# A nanobody against chloroplast initiation factor IF-1

The starting design is a nanobody (VHH) that rests all three complementarity-determining regions (CDRs) on the strands and adjoining loops of its target, chloroplastic translation initiation factor IF-1 from Lamiales. All structures are computed, and every verdict on binding reflects a predicted interface rather than a measurement.

Target: MTEQKWIHEGLITESLPNGMFRVQLDNGDVVLGYISGKIRRSFIRILPGDKVKIEGSRYDSTRGRIIYRLPKKDSKDSKKDSKDSKKDSKD

Starting design: QVQLVESGGGVVQPGRSLRLSCAASGSTSSILLMGWYRQAPGKQRELVASILIKSGKTNYADSVKGRFTISRDNSKNTMYLQMNSLKPEDTAVYYCYAKALVKGPSGNYDLKKYWGQGTQVTVSS

Numbering runs sequentially along each chain, following no antibody scheme, and mutations always belong to the binder. Target Val30 is surrounded by binder Leu32 and Leu33 (CDR1), Leu52 (CDR2), and Lys99 and Leu111 (CDR3). Binder Lys99 and Asp110 form salt bridges with target Asp29 and Arg63, respectively. Each mutant is built from and compared with the reference, the best design so far.

## 1. p.Leu32Tyr, p.Leu52Val, p.Tyr109Leu, p.Leu111Asp

The three binder leucines all touch target Val30, with Leu111 also covering target Val31, Leu32 and Thr62. Binder Tyr109 lies against target Leu16 and Pro17.

The mutant is predicted to destabilize the complex greatly and has no reliable placement. A likely cause is the aspartate, whose charge would be costly to bury on a largely nonpolar surface.

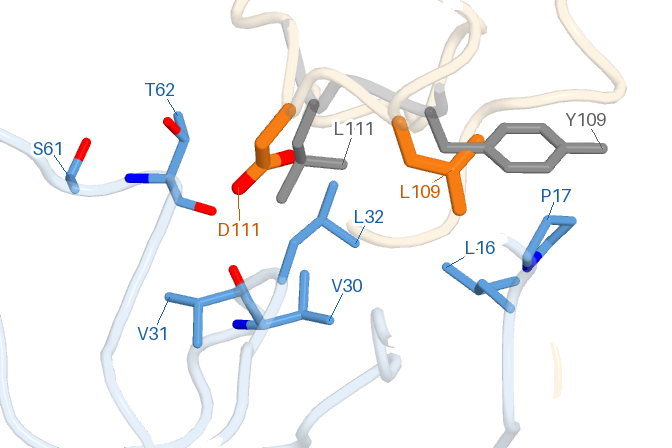
Mutations p.Tyr109Leu and p.Leu111Asp are overlaid on the reference pose, old side chains gray and new orange, with target Leu16, Pro17, Val30 and Leu32 in blue. Throughout, dashed lines are the polar contacts of just the one model drawn; the text follows the consensus of the predictions, so the two can differ.

## 2. p.Ser50Ala, p.Lys99Glu, p.Leu101Asp, p.Leu111Phe

Besides pairing with target Asp29, binder Lys99 hydrogen-bonds to the backbone of target Val30 and Ser61. Binder Leu101 and Leu111 meet target Leu32, while binder Ser50 grazes target Gly28.

Binding is predicted to weaken sharply, and no clear pose emerges. Glutamate probably repels target Asp29, and it cannot donate lysine's hydrogen bonds.

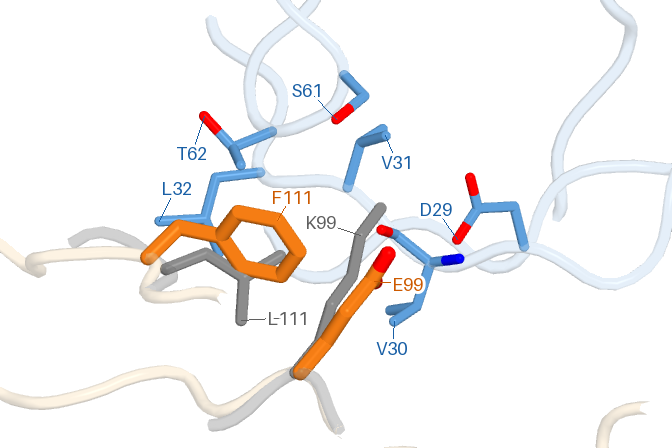
Mutations p.Leu111Phe and p.Lys99Glu are overlaid on the reference pose beside target Asp29, Val30 and Leu32.

## 3. p.Ser50Gly, p.Tyr109Asn, p.Asp110Asn, p.Leu111Ile

Binder Ser50 makes little contact, but Tyr109, Asp110 and Leu111 form a CDR3 stretch that engages target Pro17, Arg63 and Val31, among others.

The combination is computed to be highly unfavorable, leaving the pose uncertain. The asparagines would sacrifice nonpolar packing and an ion pair, and isoleucine, which branches nearer the backbone, may fit differently from leucine.

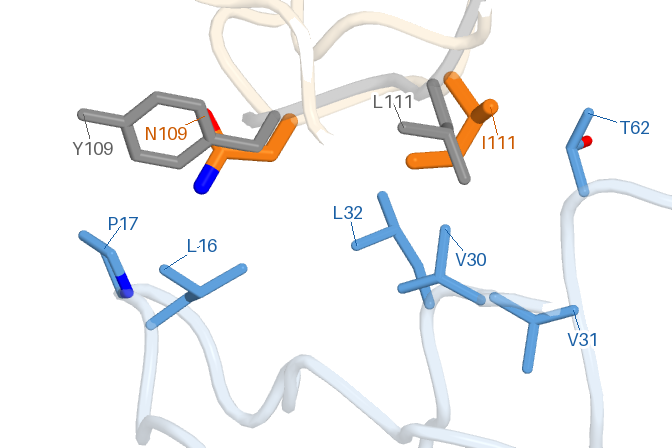
Mutations p.Leu111Ile and p.Tyr109Asn appear on the reference pose with target Leu16, Pro17, Val31 and Leu32.

## 4. p.Lys57Ser, p.Val102Phe, p.Asp110Glu

Binder Lys57 in CDR2 only brushes target Gln24, and binder Val102 in CDR3 has no consistent partner. Binder Asp110 holds the salt bridge to target Arg63.

These mutations are predicted to be beneficial, and all three enter the reference. Binder Ser57 and Phe102 make no lasting contact, and Glu110 merely grazes target Leu32. Target Arg63 loses both the salt bridge and its hydrogen bond with the backbone of binder Tyr109. The contacts do not explain the gain.

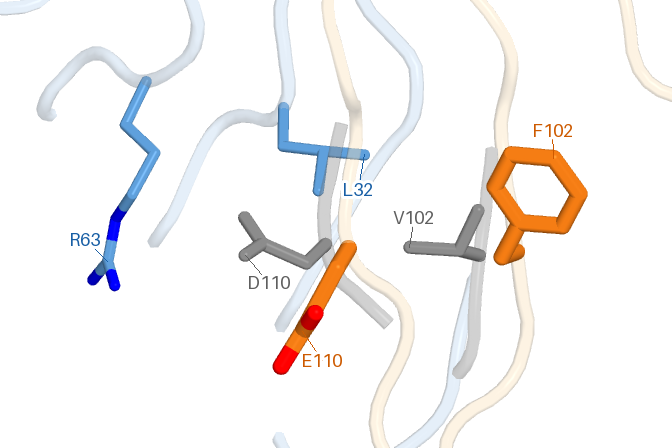
Mutations p.Asp110Glu and p.Val102Phe are shown with target Leu32 and Arg63.

## 5. p.Leu32Trp, p.Leu52Asn, p.Asn59Asp, p.Tyr109Phe

Binder Leu32 touches target Arg22 and Val30, binder Leu52 now meets only target Gln24, and binder Tyr109 covers target Leu16 and Pro17. Binder Asn59 hydrogen-bonds to the backbone of target Asn27.

The mutant is predicted to be severely deleterious and cannot be placed with confidence. Tryptophan may crowd its site, while aspartate lacks asparagine's hydrogen-bond donor.

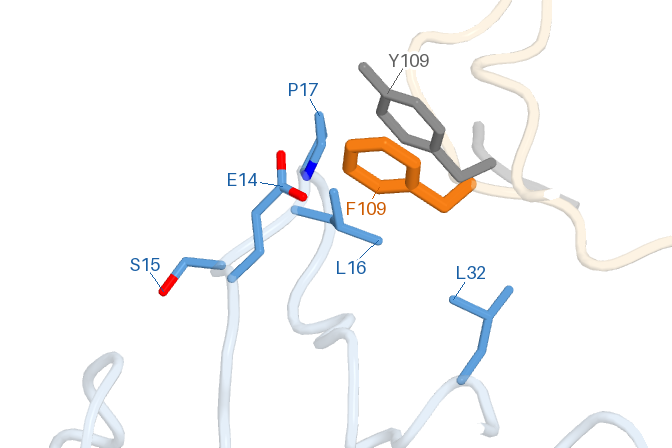
Mutation p.Tyr109Phe is laid onto the reference pose near target Glu14, Ser15, Leu16, Pro17 and Leu32.

## 6. p.Leu32Ser, p.Leu52Glu, p.Tyr109Phe

The two binder leucines lie against target Arg22, Val30 and Gln24, and the tyrosine against target Leu16 and Pro17.

Strong destabilization is predicted, without a dependable pose. Making both leucines polar plausibly removes useful packing. Phenylalanine keeps the aromatic ring, but the effect of losing the hydroxyl is not isolated.

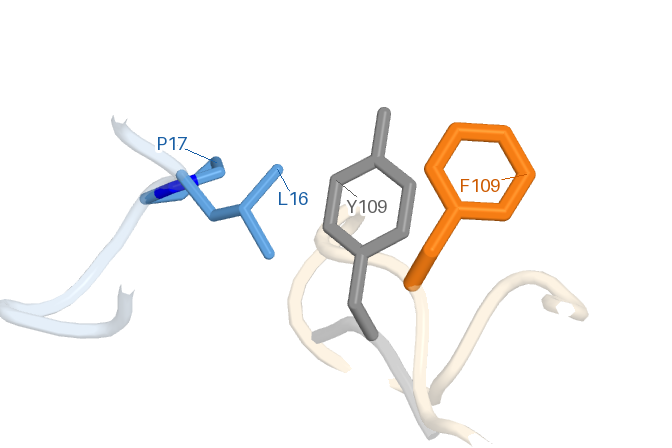
Mutation p.Tyr109Phe appears on the reference pose beside target Leu16 and Pro17.

## 7. p.Lys99Asp, p.Leu101Val, p.Glu110Lys

Binder Lys99 pairs with target Asp29. Target Leu32 supports binder Leu101 and lightly touches binder Glu110.

The changes are predicted to weaken binding greatly, and the new contacts are uncertain. As in mutant 2, an acid at binder position 99 would face the target's aspartate, making repulsion a likely contributor.

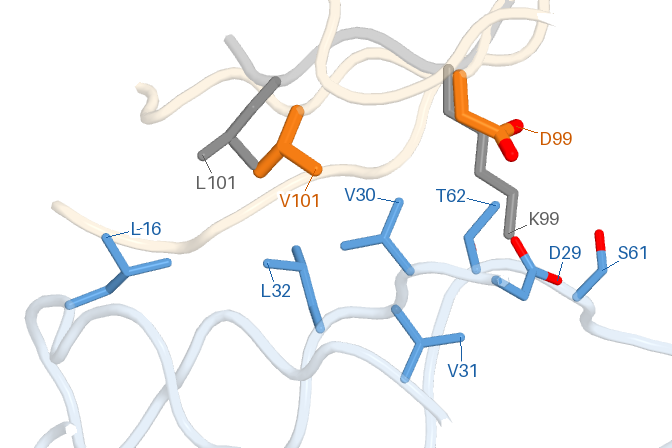
Mutations p.Lys99Asp and p.Leu101Val are overlaid on the reference pose with target Asp29, Val30, Leu32 and Ser61.

## 8. p.Leu32Phe, p.Lys99Ser, p.Asn108Arg, p.Glu110Met

Binder Leu32 and Lys99 both touch target Val30, binder Asn108 hydrogen-bonds to target Asn18, and binder Glu110 skims target Leu32.

This set is computed to be very unfavorable and yields no trustworthy pose. Serine is uncharged and probably too short to replace lysine's bonds to target Asp29 and the nearby backbone, though the other mutations may share the cost.

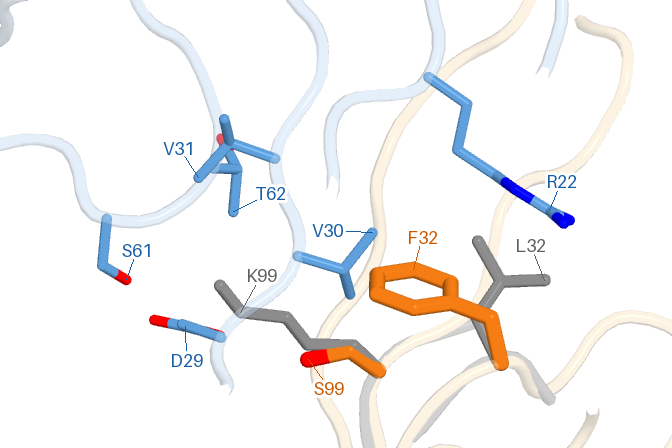
Mutations p.Lys99Ser and p.Leu32Phe are laid onto the reference pose near target Arg22, Asp29, Val30 and Ser61.

## 9. p.Leu32Val, p.Lys54Asp, p.Gly104Leu, p.Lys113Leu

Binder Leu32 touches target Val30 and Arg22, and binder Lys54 in CDR2 holds a like charge near that arginine. In CDR3, Gly104 has no regular partner, while Lys113 hydrogen-bonds to target Ser61 and rests on target Thr62.

The mutant is predicted to stabilize the complex and becomes the reference, with all four mutations retained. Binder Asp54 now forms a salt bridge with target Arg22. Binder Val32 keeps only the arginine contact, Leu113 barely reaches the target, and Leu104 makes no steady contact. Binder Lys99 also stops packing against target Val30. Turning repulsion into attraction probably outweighs these losses, although that change is not tested alone.

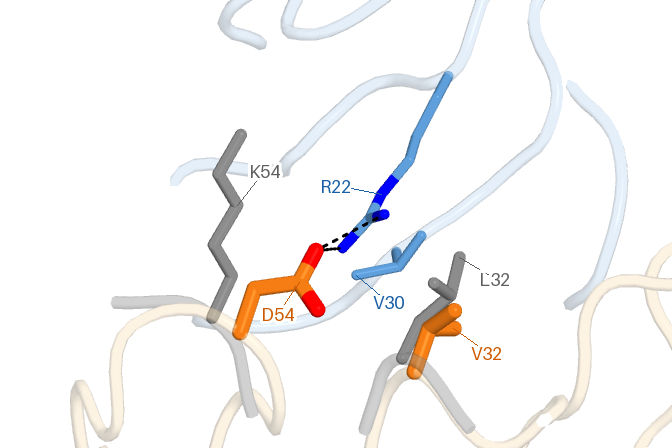
Mutations p.Leu32Val and p.Lys54Asp are shown with target Arg22 and Val30.

## 10. p.Leu33Val, p.Asn59Arg, p.Gly107Ile, p.Glu110Gln

Binder Leu33 covers target Asp29 and Val30, and binder Asn59 engages target Asn27 and Gly28. Binder Gly107 and Glu110 graze target Pro17 and Leu32, respectively.

The result is predicted to be deleterious. Contacts are nevertheless gained: binder Arg59 hydrogen-bonds to the backbone of target Asp26, binder Ile107 meets target Pro17, and binder Leu47, Ser50 and Tyr97 engage target residues 27 to 29. The shorter binder Val33 no longer reaches target Asp29, but the contacts alone do not account for the decline.

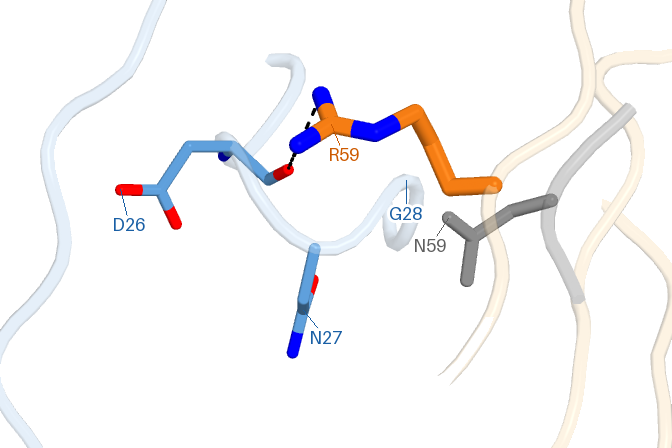
Mutation p.Asn59Arg is shown beside target Asp26, Asn27 and Gly28.

## 11. p.Val32Glu, p.Leu111Met, p.Leu113Tyr

Binder Val32 leans on target Arg22, and binder Leu111 on target Val31, Leu32 and Thr62. Binder Leu113 brushes target Ser61 and Thr62.

Binding is predicted to weaken substantially. Yet binder Glu32 forms a salt bridge with target Arg22, binder Met111 and Leu52 reach target Val30, and binder Tyr113 rests on target Thr62. These contacts leave the loss unexplained, though stripping water from glutamate and immobilizing methionine may both carry costs.

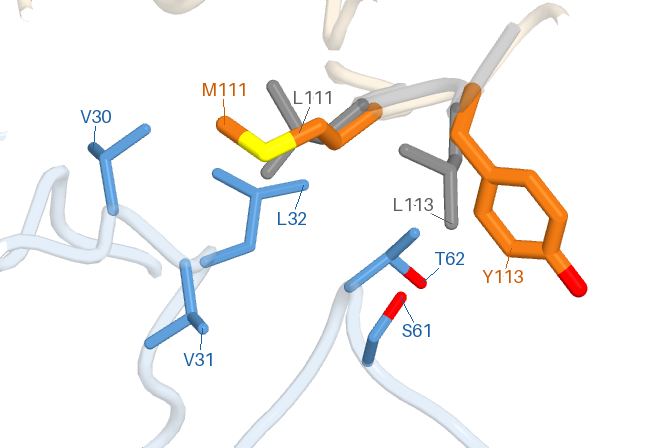
Mutations p.Leu111Met and p.Leu113Tyr appear with target Val30, Val31, Leu32, Ser61 and Thr62.

## 12. p.Asn108Pro, p.Tyr109His, p.Leu113Phe

Binder Asn108 hydrogen-bonds to target Asn18, next to where binder Tyr109 covers target Leu16 and Pro17. Binder Leu113 has only glancing contacts.

The mutant is computed to be strongly unfavorable. Binder Pro108 loses touch with the target, while His109 retains tyrosine's partners. Binder Phe113 meets target Thr62, and binder Lys103 gains a salt bridge with target Glu14. The missing hydrogen bond, proline's constraint on the loop and histidine's smaller, more polar ring may all contribute.

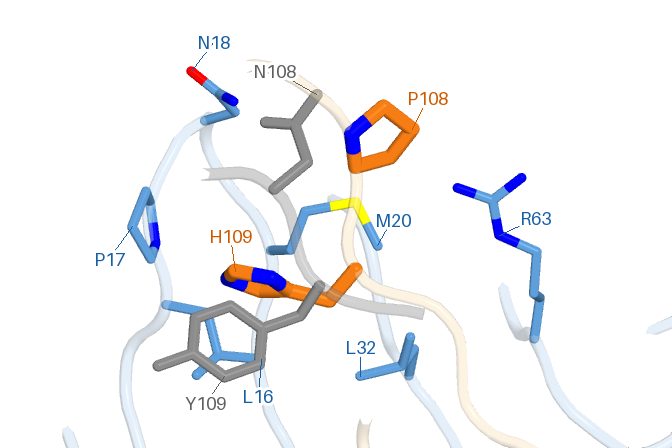
Mutations p.Tyr109His and p.Asn108Pro are shown near target Leu16, Pro17 and Asn18.

## 13. p.Leu33Asp, p.Leu52Asn, p.Gly107Gln

Binder Leu33 lies over target Asp29 and Val30, binder Leu52 touches target Gln24, and binder Gly107 skims target Pro17.

Together the mutations are predicted to destabilize the complex severely, with no convincing pose. The new aspartate would put negative charge beside target Asp29 while removing nonpolar cover from target Val30, a plausible double penalty.

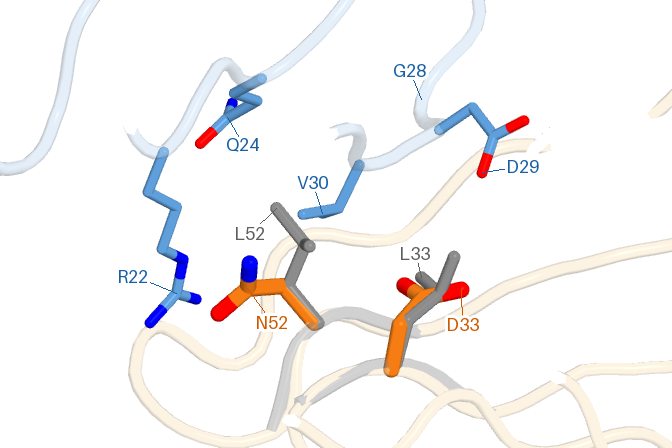
Mutations p.Leu33Asp and p.Leu52Asn are overlaid on the reference pose beside target Gln24, Asp29 and Val30.

## 14. p.Ser50Arg, p.Asn59Asp, p.Lys99Arg, p.Tyr109Pro

Binder Ser50 grazes target Gly28, and binder Asn59 bonds to the backbone of target Asn27. Binder Lys99 pairs with target Asp29, while binder Tyr109 covers target Leu16 and Pro17.

This mutant is predicted to weaken binding. Binder Arg99 preserves lysine's polar contacts, and Arg50 bonds to target Asn27 and Asp29. However, binder Asp59 loses its hydrogen bond, and Pro109 trades target Pro17 for target Met20 and Leu32. Those losses, or strain from proline, may outweigh the added contacts.

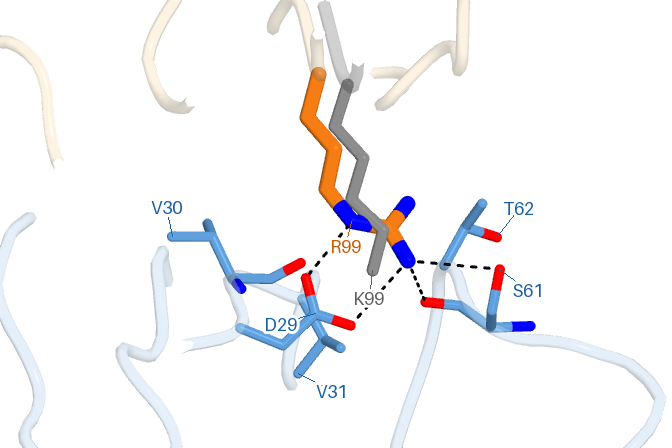
Mutation p.Lys99Arg is shown with target Asp29, Val30 and Ser61.

## 15. p.Thr28Val, p.Asp54Lys, p.Phe102Tyr

Binder Asp54 pairs with target Arg22, whereas binder Thr28 in CDR1 and Phe102 have no consistent target contact.

A strongly deleterious effect is predicted, and the pose becomes uncertain. Restoring lysine probably restores repulsion from target Arg22, consistent with mutant 9. Earlier references hold a pose despite this lysine, so the surrounding sequence likely matters too.

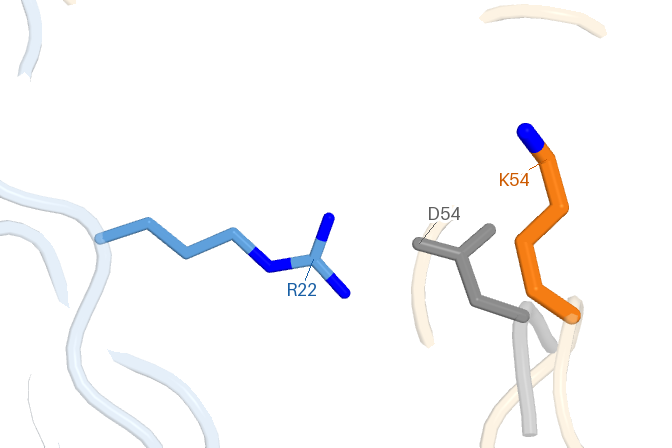
Mutation p.Asp54Lys appears on the reference pose beside target Arg22.

## 16. p.Glu110Leu, p.Leu111Ala, p.Leu113Gln

Binder Leu111 nestles against target Val31, Leu32 and Thr62, while binder Glu110 and Leu113 touch the target only lightly.

The set is computed to be highly unfavorable. Binder Leu110 still just grazes target Leu32, which binder Tyr109 now contacts, and binder Gln113 hydrogen-bonds to target Ser61. Binder Ala111 falls short of target Val31, suggesting a gap that the new contacts cannot offset.

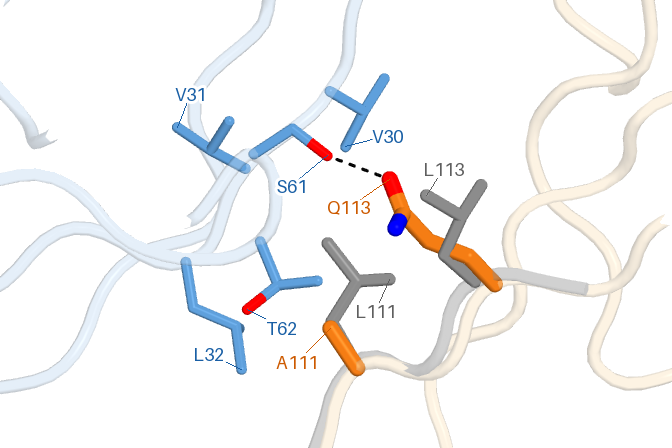
Mutations p.Leu111Ala and p.Leu113Gln are shown with target Val30, Val31, Leu32, Ser61 and Thr62.

## 17. p.Ser50Asp, p.Tyr109Trp, p.Leu113Ala

Binder Tyr109 rests on target Leu16 and Pro17. Binder Ser50 skims target Gly28, and binder Leu113 brushes target Ser61 and Thr62.

The complex is predicted to be greatly destabilized, and no reliable arrangement is found. Tryptophan may be too bulky, and the added acid may lie too near target Asp29.

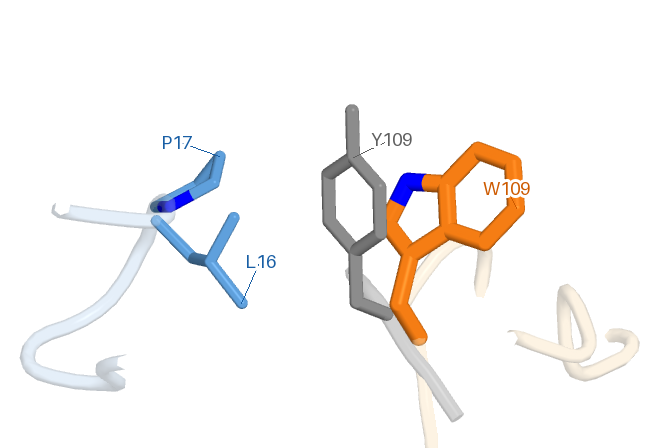
Mutation p.Tyr109Trp is laid onto the reference pose with target Leu16 and Pro17.

## The resulting design and the target's preferences

The best design is mutant 9, which combines p.Lys57Ser, p.Val102Phe and p.Asp110Glu with p.Leu32Val, p.Lys54Asp, p.Gly104Leu and p.Lys113Leu. It is computed to be far more favorable than the start, and its interface is predicted with moderate confidence.

Final design: QVQLVESGGGVVQPGRSLRLSCAASGSTSSIVLMGWYRQAPGKQRELVASILIDSGSTNYADSVKGRFTISRDNSKNTMYLQMNSLKPEDTAVYYCYAKALFKLPSGNYELKLYWGQGTQVTVSS

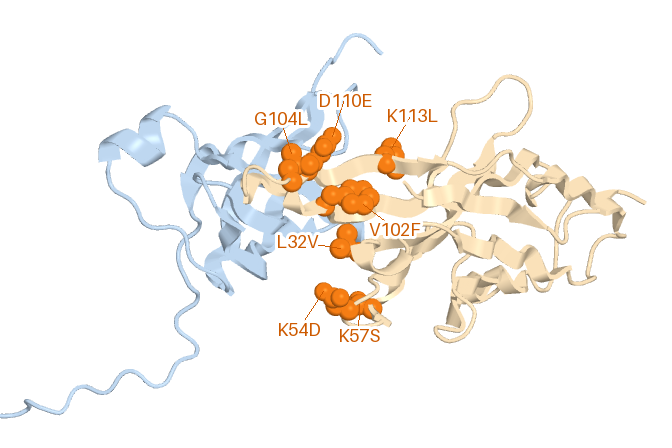
The whole final complex shows the target in pale blue and the binder in pale orange, with side chains that differ from the start as orange spheres.

Because mutations always come in groups, preferences at single positions are inferences. The predictions favor complementary charges at two sites: an acid at binder position 54 facing target Arg22, and lysine at binder position 99 reaching target Asp29 and the backbone of target Val30 and Ser61.

Around these pairs, they favor fitted nonpolar packing. Binder Leu33 covers target Asp29 and Val30, binder Leu101 and Leu111 meet target Leu32, and binder Tyr109 lies on target Leu16 and Pro17. Modest aliphatic side chains suit binder positions 32 and 52, while binder Asn59 and Asn108 supply hydrogen bonds to target Asn27 and Asn18.

The predictions disfavor designs with acids at binder positions 33, 99 or 111, aromatic rings at 32, or polar residues at 52. Every mutant that replaces binder Lys99, Tyr109 or Leu111 fares worse, whereas the salt bridge to target Arg63 appears dispensable. Overall, they favor preserving the central fit and relieving repulsion over simply adding contacts.